# Fitting an antibody to a patch of lysine and arginine

Lysine and arginine pose a double problem for a binder: each carries a positive charge at the tip of a long, flexible, partly greasy side chain. Both crowd the helices and loops of this site on a DUF1294 domain-containing protein from Bacillaceae.

Target sequence: MELSFAWVLALWNIFGFFLMGMDKDRARKGRYRVSEKNLWITALLGAAPGMTAGMLFFRHKTKHMAFRAGFPALSAIQFSALVYYFLQ

Starting antibody Fv: VH: EVQLVESGGGLVRPGRSLRLSCTVSGFTLSDYSMSWVRQAPGKGLEWISFIGSKEIGYTKEYAASVKGRFTISRDDSKNIAYLQMNSLKTEDTAVYYCTRILVIDDEDGAIFPIDVWGQGTTVTVSS VL: DIQMTQSPSSLSASVGDRVTITCRTSQDEYIAVAWYQQKPGKAPKLLIFDNDKLQTGVPSRFSGSGSGTVFTLTISSLQPEDFAAYYCQQIISAPFTFGQGTRLEIK

This is the structural model for those sequences.
């Protein structure tokens, strides 16, 4: 069960990383973008570390203070909570 | 000198087709995105279609009012952009402007300002 | 689709006046706005892009600003040649919608 949870969480963060890349690609092509609400919901549901990595790797949403500060902060919280959980 | 010259406008009956051409000069068409903007008599500007540059894969977008009826295309070797207008309606009556878009990449994707406008060609759809 | 609402729809002002035209977006997410001037019988011309960046060759009396859902075009000292229609446009994603326009009349 705990190993399955780790796998689900890993895949969820991989999704979050590539979601940021896909959204950047859409934006560069002039297509409609993933709503900021949906990006935040995905991050709050445990994908903040992956999405923060994607934000920095693809240089996407780094213009906006809410993302630039908020995604790393949420990522730190989620990563710390995950480490605490698995050290138990 | 950068120029966009539209041609192919005229009077047509509803339900018929018309193809607009936009001949460009003074720049390399393949480096730029292009769009069509129309203006009905006494009305404001309405964006109708977009075609991306070679760099962004020639992506096409349409306004809901023309989607399925109009087709944008380009021939970069001839420096011509096209707008094929099928199933024309009386509400399609307007001046049609060919436009050049200078795509500017930024940290939130890109922005798509129109930096050069053609003089426009008039399309009248009337019984 | 992002809707752009301009106000006022028409405006009369005297030479030398400070004029402000407003464009509001239908969404509370980031957008970029361009402003265009269209004189009677002519094609539009770009004034401002990316909210506040002045296009080459445009007089410095034109300026743009905006935050959130409200964007403005300001003419600091109105000149007789500024009689025109003005349009905002959102320029980040299709459909690249225009505002309905503002007609500026010189008294």
């Amino acid at each position: 069960m705990e190993l399955s949870f780790a796998w689900v969480l890993a895949l969820w963060n991989i999704f979050g990383f590539f979601l940021m890349g896909m959204d950047k690609d859409r934006a560069r092509k002039g297509r409609y973008r993933v709503s900021e609400k949906n990006l935040w919901i995905t991050a709050l549901l445990g994908a903040a570390p992956g999405m923060t990595a994607g934000m920095l790797f693809f240089r996407h949403k780094t213009k906006h203070m809410a993302f630039r500060a908020g995604f790393p902060a949420l990522s730190a919280i989620q990563f710390s909570a995950l480490v605490y959980y698995f050290l138990q | 000198e950068v120029q966009l010259v539209e041609s192919g406008g005229g009077l047509v009956r509803p339900g018929r087709s018309l193809r607009l051409s936009c001949t460009v000069s003074g720049f390399t068409l393949s480096d730029y995105s292009m769009s069509w903007v129309r203006q009905a008599p006494g009305k404001g500007l309405e964006w109708i279609s977009f075609i991306g540059s070679k760099e962004i894969g020639y992506t096409k977008e349409y306004a809901a009012s023309v989607k399925g009826r109009f087709t944008i295309s380009r021939d970069d070797s001839k420096n011509i952009a096209y707008l094929q207008m099928n199933s024309l309606k009386t509400e399609d009556t307007a001046v049609y402007y060919c436009t050049r878009i200078l795509v500017i990449d930024d940290e939130d994707g890109a922005i798509f300002p129109i930096d050069v406008w053609g003089q426009g060609t008039t399309v009248t759809v009337s019984s | 689709d992002i809707q752009m609402t301009q106000s006022p729809s028409s405006l009369s002002a005297s030479v030398g006046d400070r004029v402000t035209i407003t464009c509001r977006t239908s969404q509370d997410e980031y957008i970029a706005v361009a402003w265009y001037q269209q004189k009677p019988g002519k094609a539009p011309k770009l004034l401002i892009f990316d909210n506040d960046k002045l296009q080459t060759g445009v007089p410095s009396r034109f300026s743009g600003s905006g935050s959130g859902t409200v964007f403005t075009l300001t003419i600091s000292s109105l000149q007789p040649e500024d009689f025109a229609a003005y349009y905002c446009q959102q320029i980040i994603s299709a459909p690249f919608t225009f505002g309905q326009g503002t007609r500026l009349e010189i008294k």

Every structure and binding outcome here comes from a computational prediction, not a measurement. Numbering runs sequentially along each chain. Antibody residues are marked heavy or light, and unmarked residues are the target's.

Initially, heavy Asp105, Asp106, Glu107 and Asp108 in CDR-H3 form salt bridges with the site, while CDR-H2 rests against Lys29 and CDR-L3 meets Gly30 and Arg33. Each variant builds on the current lead, the best design so far.

## Heavy D105Q, E107W, D108Y and light S93V

If the starting design takes these changes, which way does predicted binding move? Sharply downward. The CDR-H3 acids being replaced pair with Arg28, Arg33, Arg59 and Lys61, whereas light Ser93 only grazes the target. No reliable pose emerges. Lost charge and added bulk are both plausible causes.

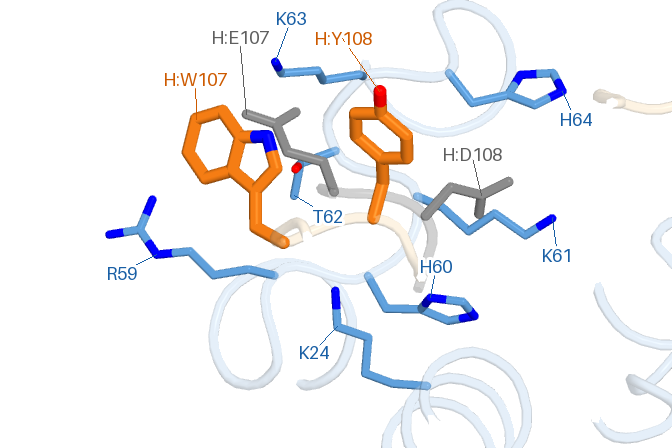
Heavy D108Y and E107W near Arg59, Lys61 and His64, with old side chains gray, new ones orange and target residues blue. The close-ups each come from a single predicted structure, whose polar contacts are dashed; only those that persist from model to model count as bonds in the text.

## Heavy T59D, D106L, F112S and light I92A

Is this set good or bad for binding? Bad, the prediction says. In the current lead, heavy Thr59 hydrogen-bonds to the Lys29 backbone, heavy Asp106 pairs with Lys63, heavy Phe112 covers Gly30, and light Ile92 leans on Arg33. The variant cannot be placed confidently, so the cause stays open.

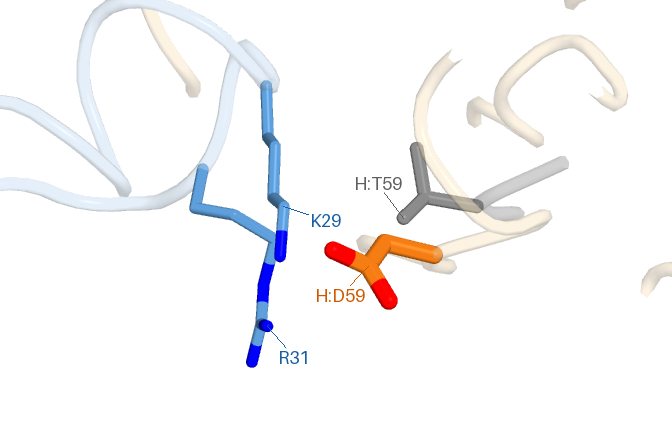
Heavy T59D beside Lys29 and Arg31.

## Heavy D106P, D108L and light I92S

What is the binding outcome here? Predicted binding is impaired. CDR-H3 gives up acids that pair with Lys63, Arg33 and Lys61, and CDR-L3 loses a hydrophobic neighbour of Arg33. Proline may also constrain the loop, though the new pose is too uncertain to tell.

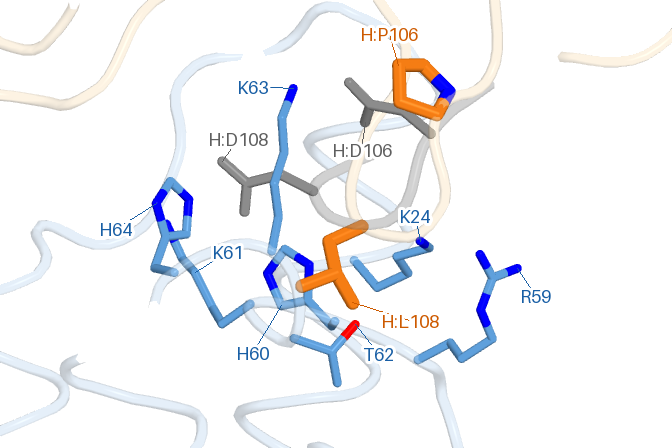
Heavy D108L and D106P, overlaid on the earlier pose, near Lys24, Lys61 and Lys63.

## Heavy F50W and G109S

Are these larger side chains likely to hurt the interaction? Yes, they are predicted to. Heavy Phe50 in CDR-H2 only brushes Lys29, and heavy Gly109 in CDR-H3 skims Ala27 and Arg28. Such faint contacts do not explain the loss, and the variant has no dependable pose.

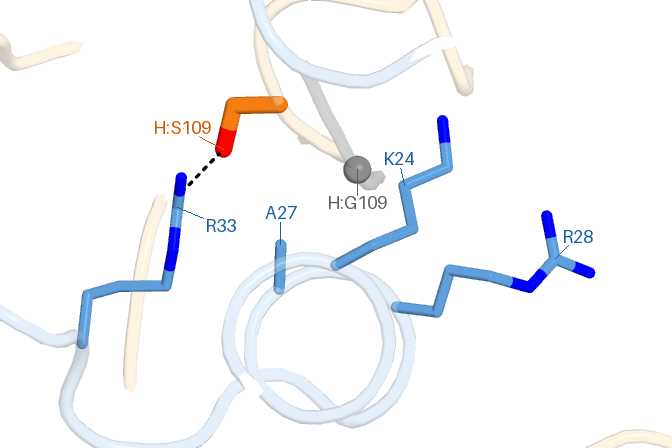
Heavy G109S near Lys24, Ala27 and Arg28.

## Heavy T59V and D105K

Suppose the current lead acquires this pair: where does binding go? Upward, by prediction, and both changes carry forward. Heavy Val59 in CDR-H2 loses threonine's hydrogen bond but lies against both Lys29 and Arg31, whose hydrocarbon stems plausibly suit it. Heavy Glu61, in the framework, gains contacts with Arg31 and Tyr32.

Heavy Lys105 finds no steady partner, and salt bridges to Arg28 and Arg59 disappear. Charge pairing alone seems a poor guide here, although neither change can be credited separately.

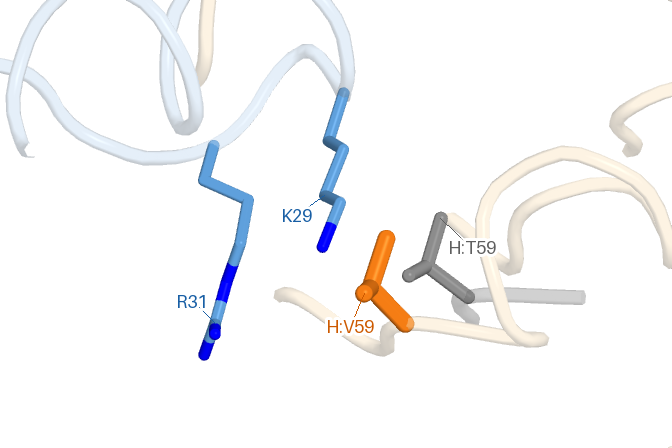
Heavy T59V beside Lys29 and Arg31.

## Heavy A110E, F112W and light A94H

Is enlarging these residues good or bad? Very bad for predicted binding. In the current lead, heavy Ala110 and Phe112 fit against the stretch from Arg28 to Gly30, and light Ala94 bonds backbone to backbone with Gly30. Bigger groups may crowd this close approach, but there is no trustworthy pose to check.

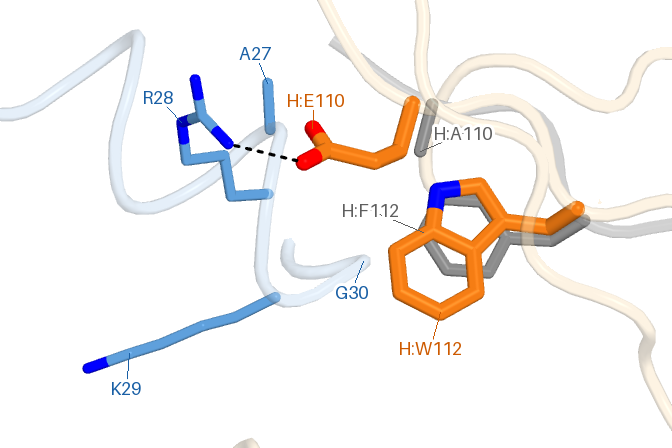
Heavy F112W and A110E near Arg28, Lys29 and Gly30.

## Heavy V59Q, E107Y and light Y30Q, A94Y

How does binding fare with this combination? It is predicted to be severely impaired. Heavy Val59 and light Ala94 both touch Arg31 beforehand, heavy Glu107 holds Lys24 through its backbone, and light Tyr30 in CDR-L1 hardly reaches the target. The variant's placement is unresolved, so disrupted packing around Arg31 is only a guess.

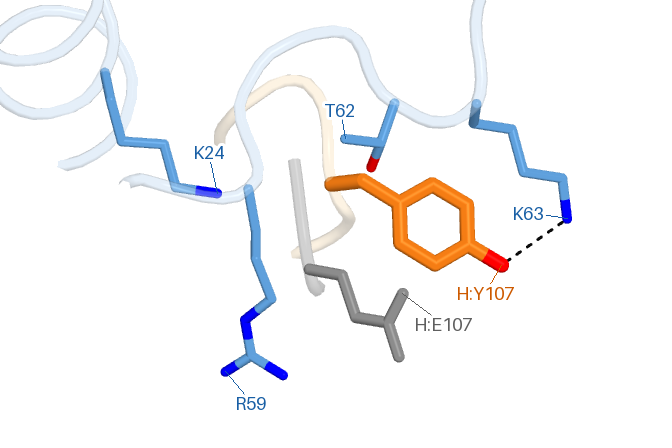
Heavy E107Y near Lys24, Arg59 and Lys63.

## Heavy I56D and light Y30E, S93N

Would these more polar residues hurt the interaction? No, they are predicted to help, and this variant becomes the current lead. The changed positions behave much as before: heavy Asp56 in CDR-H2 rests on Lys29, light Asn93 rests on Arg33, and light Glu30 remains peripheral.

Elsewhere, heavy Lys105 and the heavy Asp106 backbone engage Arg28, while the latter residue releases Lys63. Extra negative charge may suit the basic site, but the direct contacts offer little explanation.

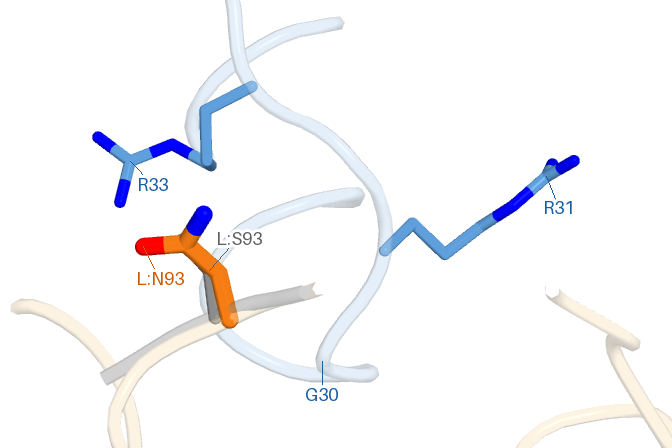
Light S93N beside Gly30, Arg31 and Arg33.

## Heavy D108E, G109D and light E30Y, N93A

With these changes added, which direction does binding take? Upward in the prediction, making this the current lead. Heavy Asp108 has only glancing contacts by now. The longer heavy Glu108 lies along Arg59 and Lys63, hydrogen-bonds to Thr62 and meets Lys24 through its backbone. Heavy Asp109 forms a salt bridge with Lys63, as heavy Asp106 does again.

The restored light Tyr30 sits against His64, light Ala93 keeps the Arg33 contact, and light Glu29 gains a bridge to Lys61. Better-placed acids are a reasonable explanation, though all the changes arrive together.

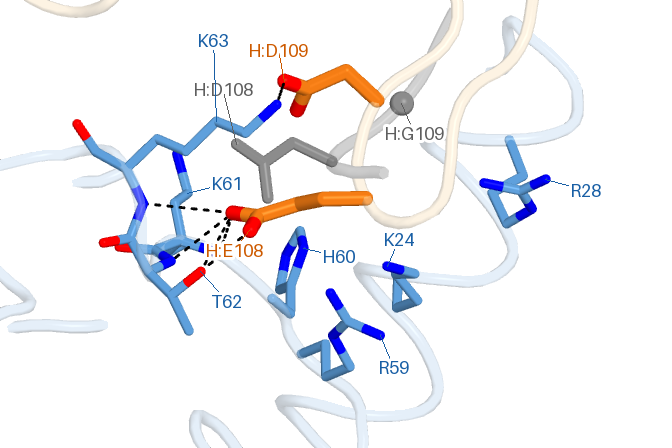
Heavy D108E and G109D near Arg59, Thr62 and Lys63.

## Heavy D106E, E108T and D109N

Good or bad for binding: this reworked CDR-H3? Bad, as modelled. Heavy Glu106 keeps the backbone bond to Arg28 but drops the Lys63 bridge, heavy Thr108 retains only packing against Lys63, and heavy Asn109 has no lasting contact. Neutral polar groups seem poor substitutes for these acids.

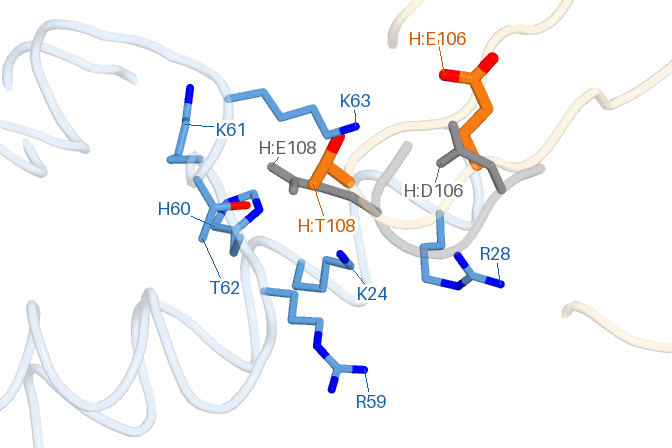
Heavy E108T and D106E near Arg28, Arg59 and Lys63.

## Heavy F50Q and light F96K

What comes of replacing these aromatic rings? Predicted binding is essentially unchanged, so the current lead stays. Heavy Phe50 scarcely meets Gly30, while light Phe96 in CDR-L3 rests against it. Both replacements hydrogen-bond to its backbone, but light Ala93 loses Arg33. The gains may simply offset that loss and the cost of burying polar groups.

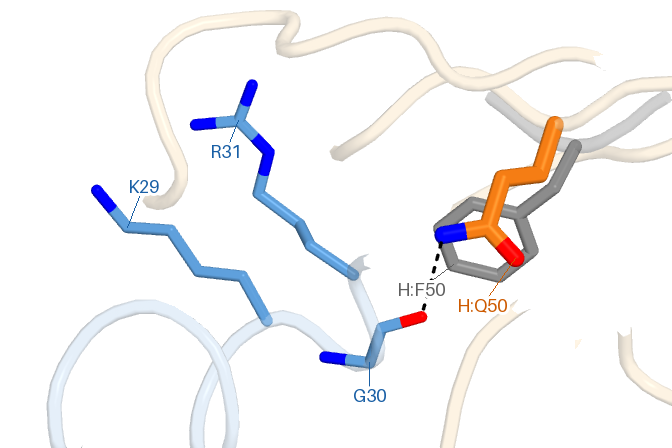
Heavy F50Q beside Lys29, Gly30 and Arg31.

## Heavy D56Y, E108D and light I31V, A93N

Is this set likely to harm binding? Yes, the predicted harm is large. Heavy Tyr56 and light Asn93 keep their positions' partners, and light residue 31 in CDR-L1 still has none. Heavy Asp108 gains salt bridges to Arg59 and Lys63 but loses Thr62, while heavy Lys105 loses its hold on Arg28. Those losses may matter, yet they do not clearly explain so steep a fall.

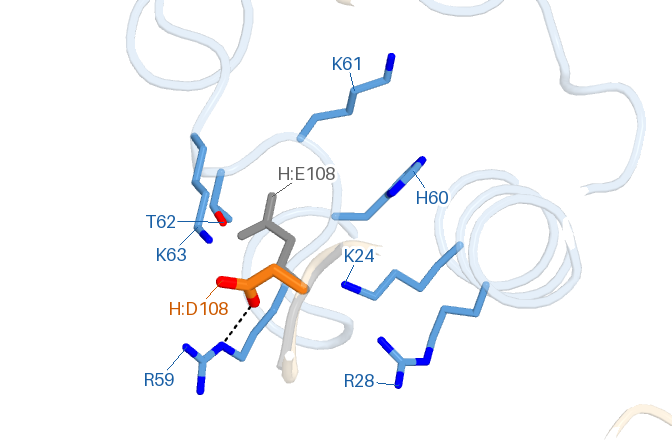
Heavy E108D near Arg59, Thr62 and Lys63.

## Heavy D56S and D109G

If the current lead sheds these acids, where does binding head? Downward, the calculation suggests. Heavy Ser56 keeps little of the Lys29 contact, and heavy Gly109 has no side chain to pair with Lys63. Heavy Asp106 also loses Lys63 and heavy Lys105 loses its bond to Arg28, suggesting that the loop's contacts depend on one another.

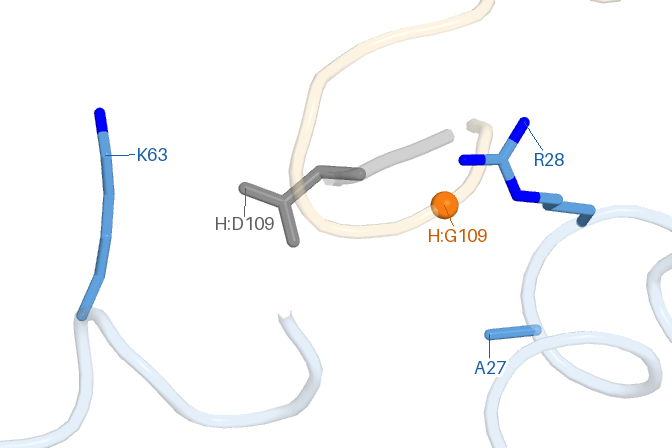
Heavy D109G near Ala27, Arg28 and Lys63.

## Heavy D56N, K105A, D109M and F112W

Are these changes good or bad for binding? Very bad, by prediction. Heavy Ala105 nearly lets go of Arg28, and heavy Met109 forfeits the Lys63 bridge. Heavy Asn56 bonds to the Lys29 backbone and heavy Trp112 preserves phenylalanine's contacts, so the losses at Arg28 and Lys63 look the likelier causes.

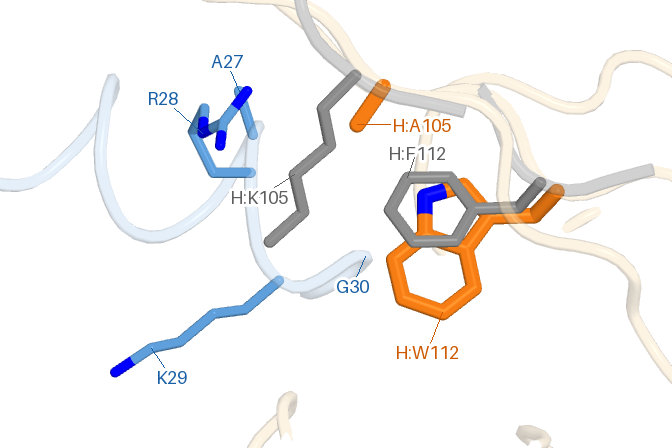
Heavy F112W and K105A near Arg28, Lys29 and Gly30.

## Heavy F112I and light A94E, F96V

How does binding respond to this trio? It is greatly impaired in the prediction. The original residues converge on Gly30, which lacks a side chain and so lets rings and backbone come close. Branched or charged replacements may fit that surface poorly, although no convincing pose results.

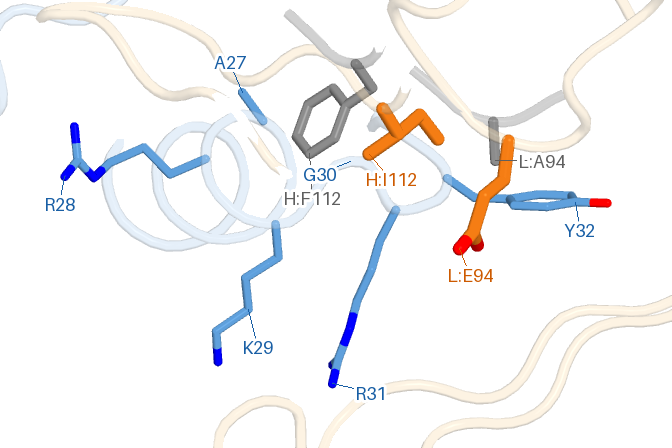
Light A94E and heavy F112I near Lys29, Gly30 and Tyr32.

## Heavy D109Y, A110W and light P95V

Should we expect these changes to hurt? Yes, predicted binding falls steeply. Large aromatics replace an acid paired with Lys63 and an alanine tucked against Arg28, while CDR-L3 loses the proline touching Tyr32. With the new arrangement uncertain, crowding, lost charge and altered loop shape all remain possible.

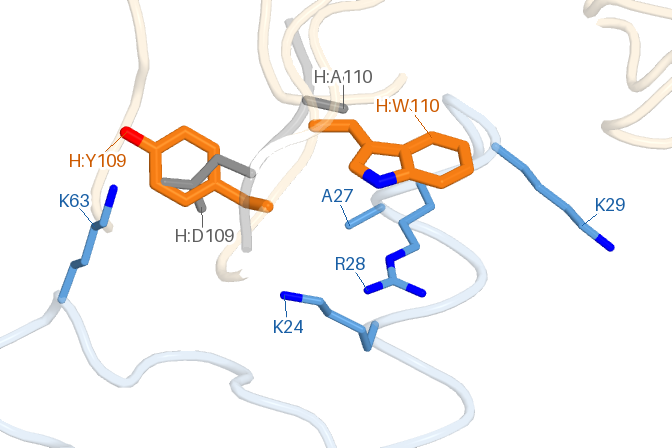
Heavy D109Y and A110W near Arg28 and Lys63.

## Heavy D56L, V59T, E108D and D109G

Were the current lead to take this set, how would binding shift? Far downward, as computed. Heavy Leu56 still touches Lys29, but heavy Thr59 keeps only Arg31. Heavy Asp108 holds Thr62 and Lys63 while losing Lys24 and Arg59, and heavy Gly109 abandons Lys63. Hydrogen bonds to Arg28 vanish too, which suggests a broadly loosened CDR-H3.

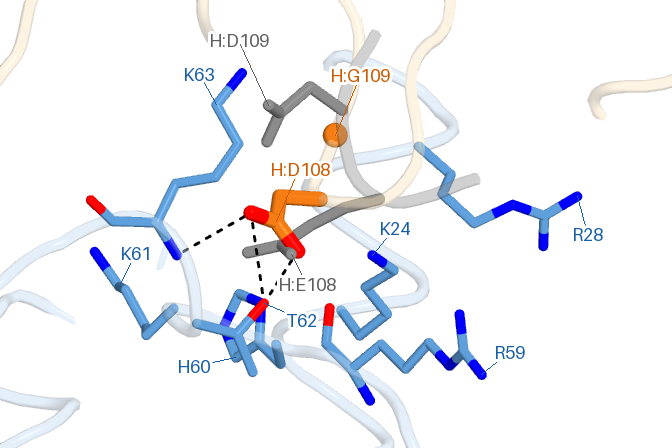
Heavy E108D and D109G near Lys24, Thr62 and Lys63.

## Heavy F112L and light E29G

Is trimming these side chains good or bad? Very bad for modelled binding. Heavy Leu112 fails to reproduce the ring's packing against Lys29 and Gly30. In CDR-L1, light Gly29 removes an acid awkwardly close to Glu36, but also the Lys61 bridge and the packing against His64. Heavy Asp109 loses its Lys63 bridge as well. Either change could be responsible.

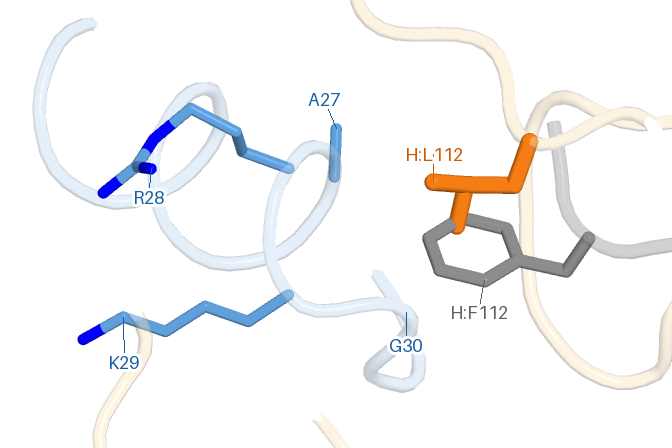
Heavy F112L near Arg28, Lys29 and Gly30.

## What this target wants

The best design overall carries heavy I56D, T59V, D105K, D108E and G109D, plus light S93A. It is predicted to bind far better than the start, with moderate confidence in its interface.

Final sequence: VH: EVQLVESGGGLVRPGRSLRLSCTVSGFTLSDYSMSWVRQAPGKGLEWISFIGSKEDGYVKEYAASVKGRFTISRDDSKNIAYLQMNSLKTEDTAVYYCTRILVIKDEEDAIFPIDVWGQGTTVTVSS VL: DIQMTQSPSSLSASVGDRVTITCRTSQDEYIAVAWYQQKPGKAPKLLIFDNDKLQTGVPSRFSGSGSGTVFTLTISSLQPEDFAAYYCQQIIAAPFTFGQGTRLEIK

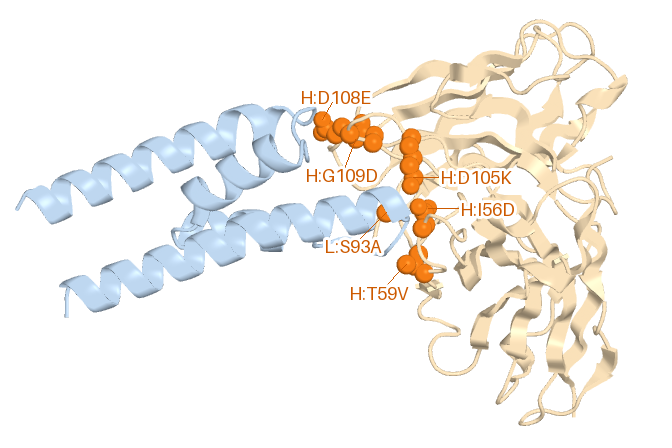
The final complex, with the target pale blue, the binder pale orange and side chains that differ from the start as orange spheres.

Because changes always come in groups, preferences at single positions are inferences. The predictions favor an acidic CDR-H3, with heavy Asp106 and Asp109 pairing with Lys63, heavy Glu107 pairing with Arg59, and heavy Glu108 lying against both. Heavy Glu61 and light Glu29 add bridges to Arg31 and Lys61, and heavy Asp56 sits beside Lys29. Not every basic residue needs an acid, however: heavy Lys105 packs against Arg28 and bonds to its backbone despite their like charges.

From Arg28 to Arg33, the predictions favor close packing: valine at heavy 59, phenylalanine at heavy 112, and compact residues at heavy 110 and light 93 to 95. Heavy 50 and light 96 tolerate a polar pair without benefit. The predictions argue against stripping acids from heavy 106 to 109, shortening heavy Glu108, replacing heavy Phe112, or enlarging heavy Ala110 and light Ala94.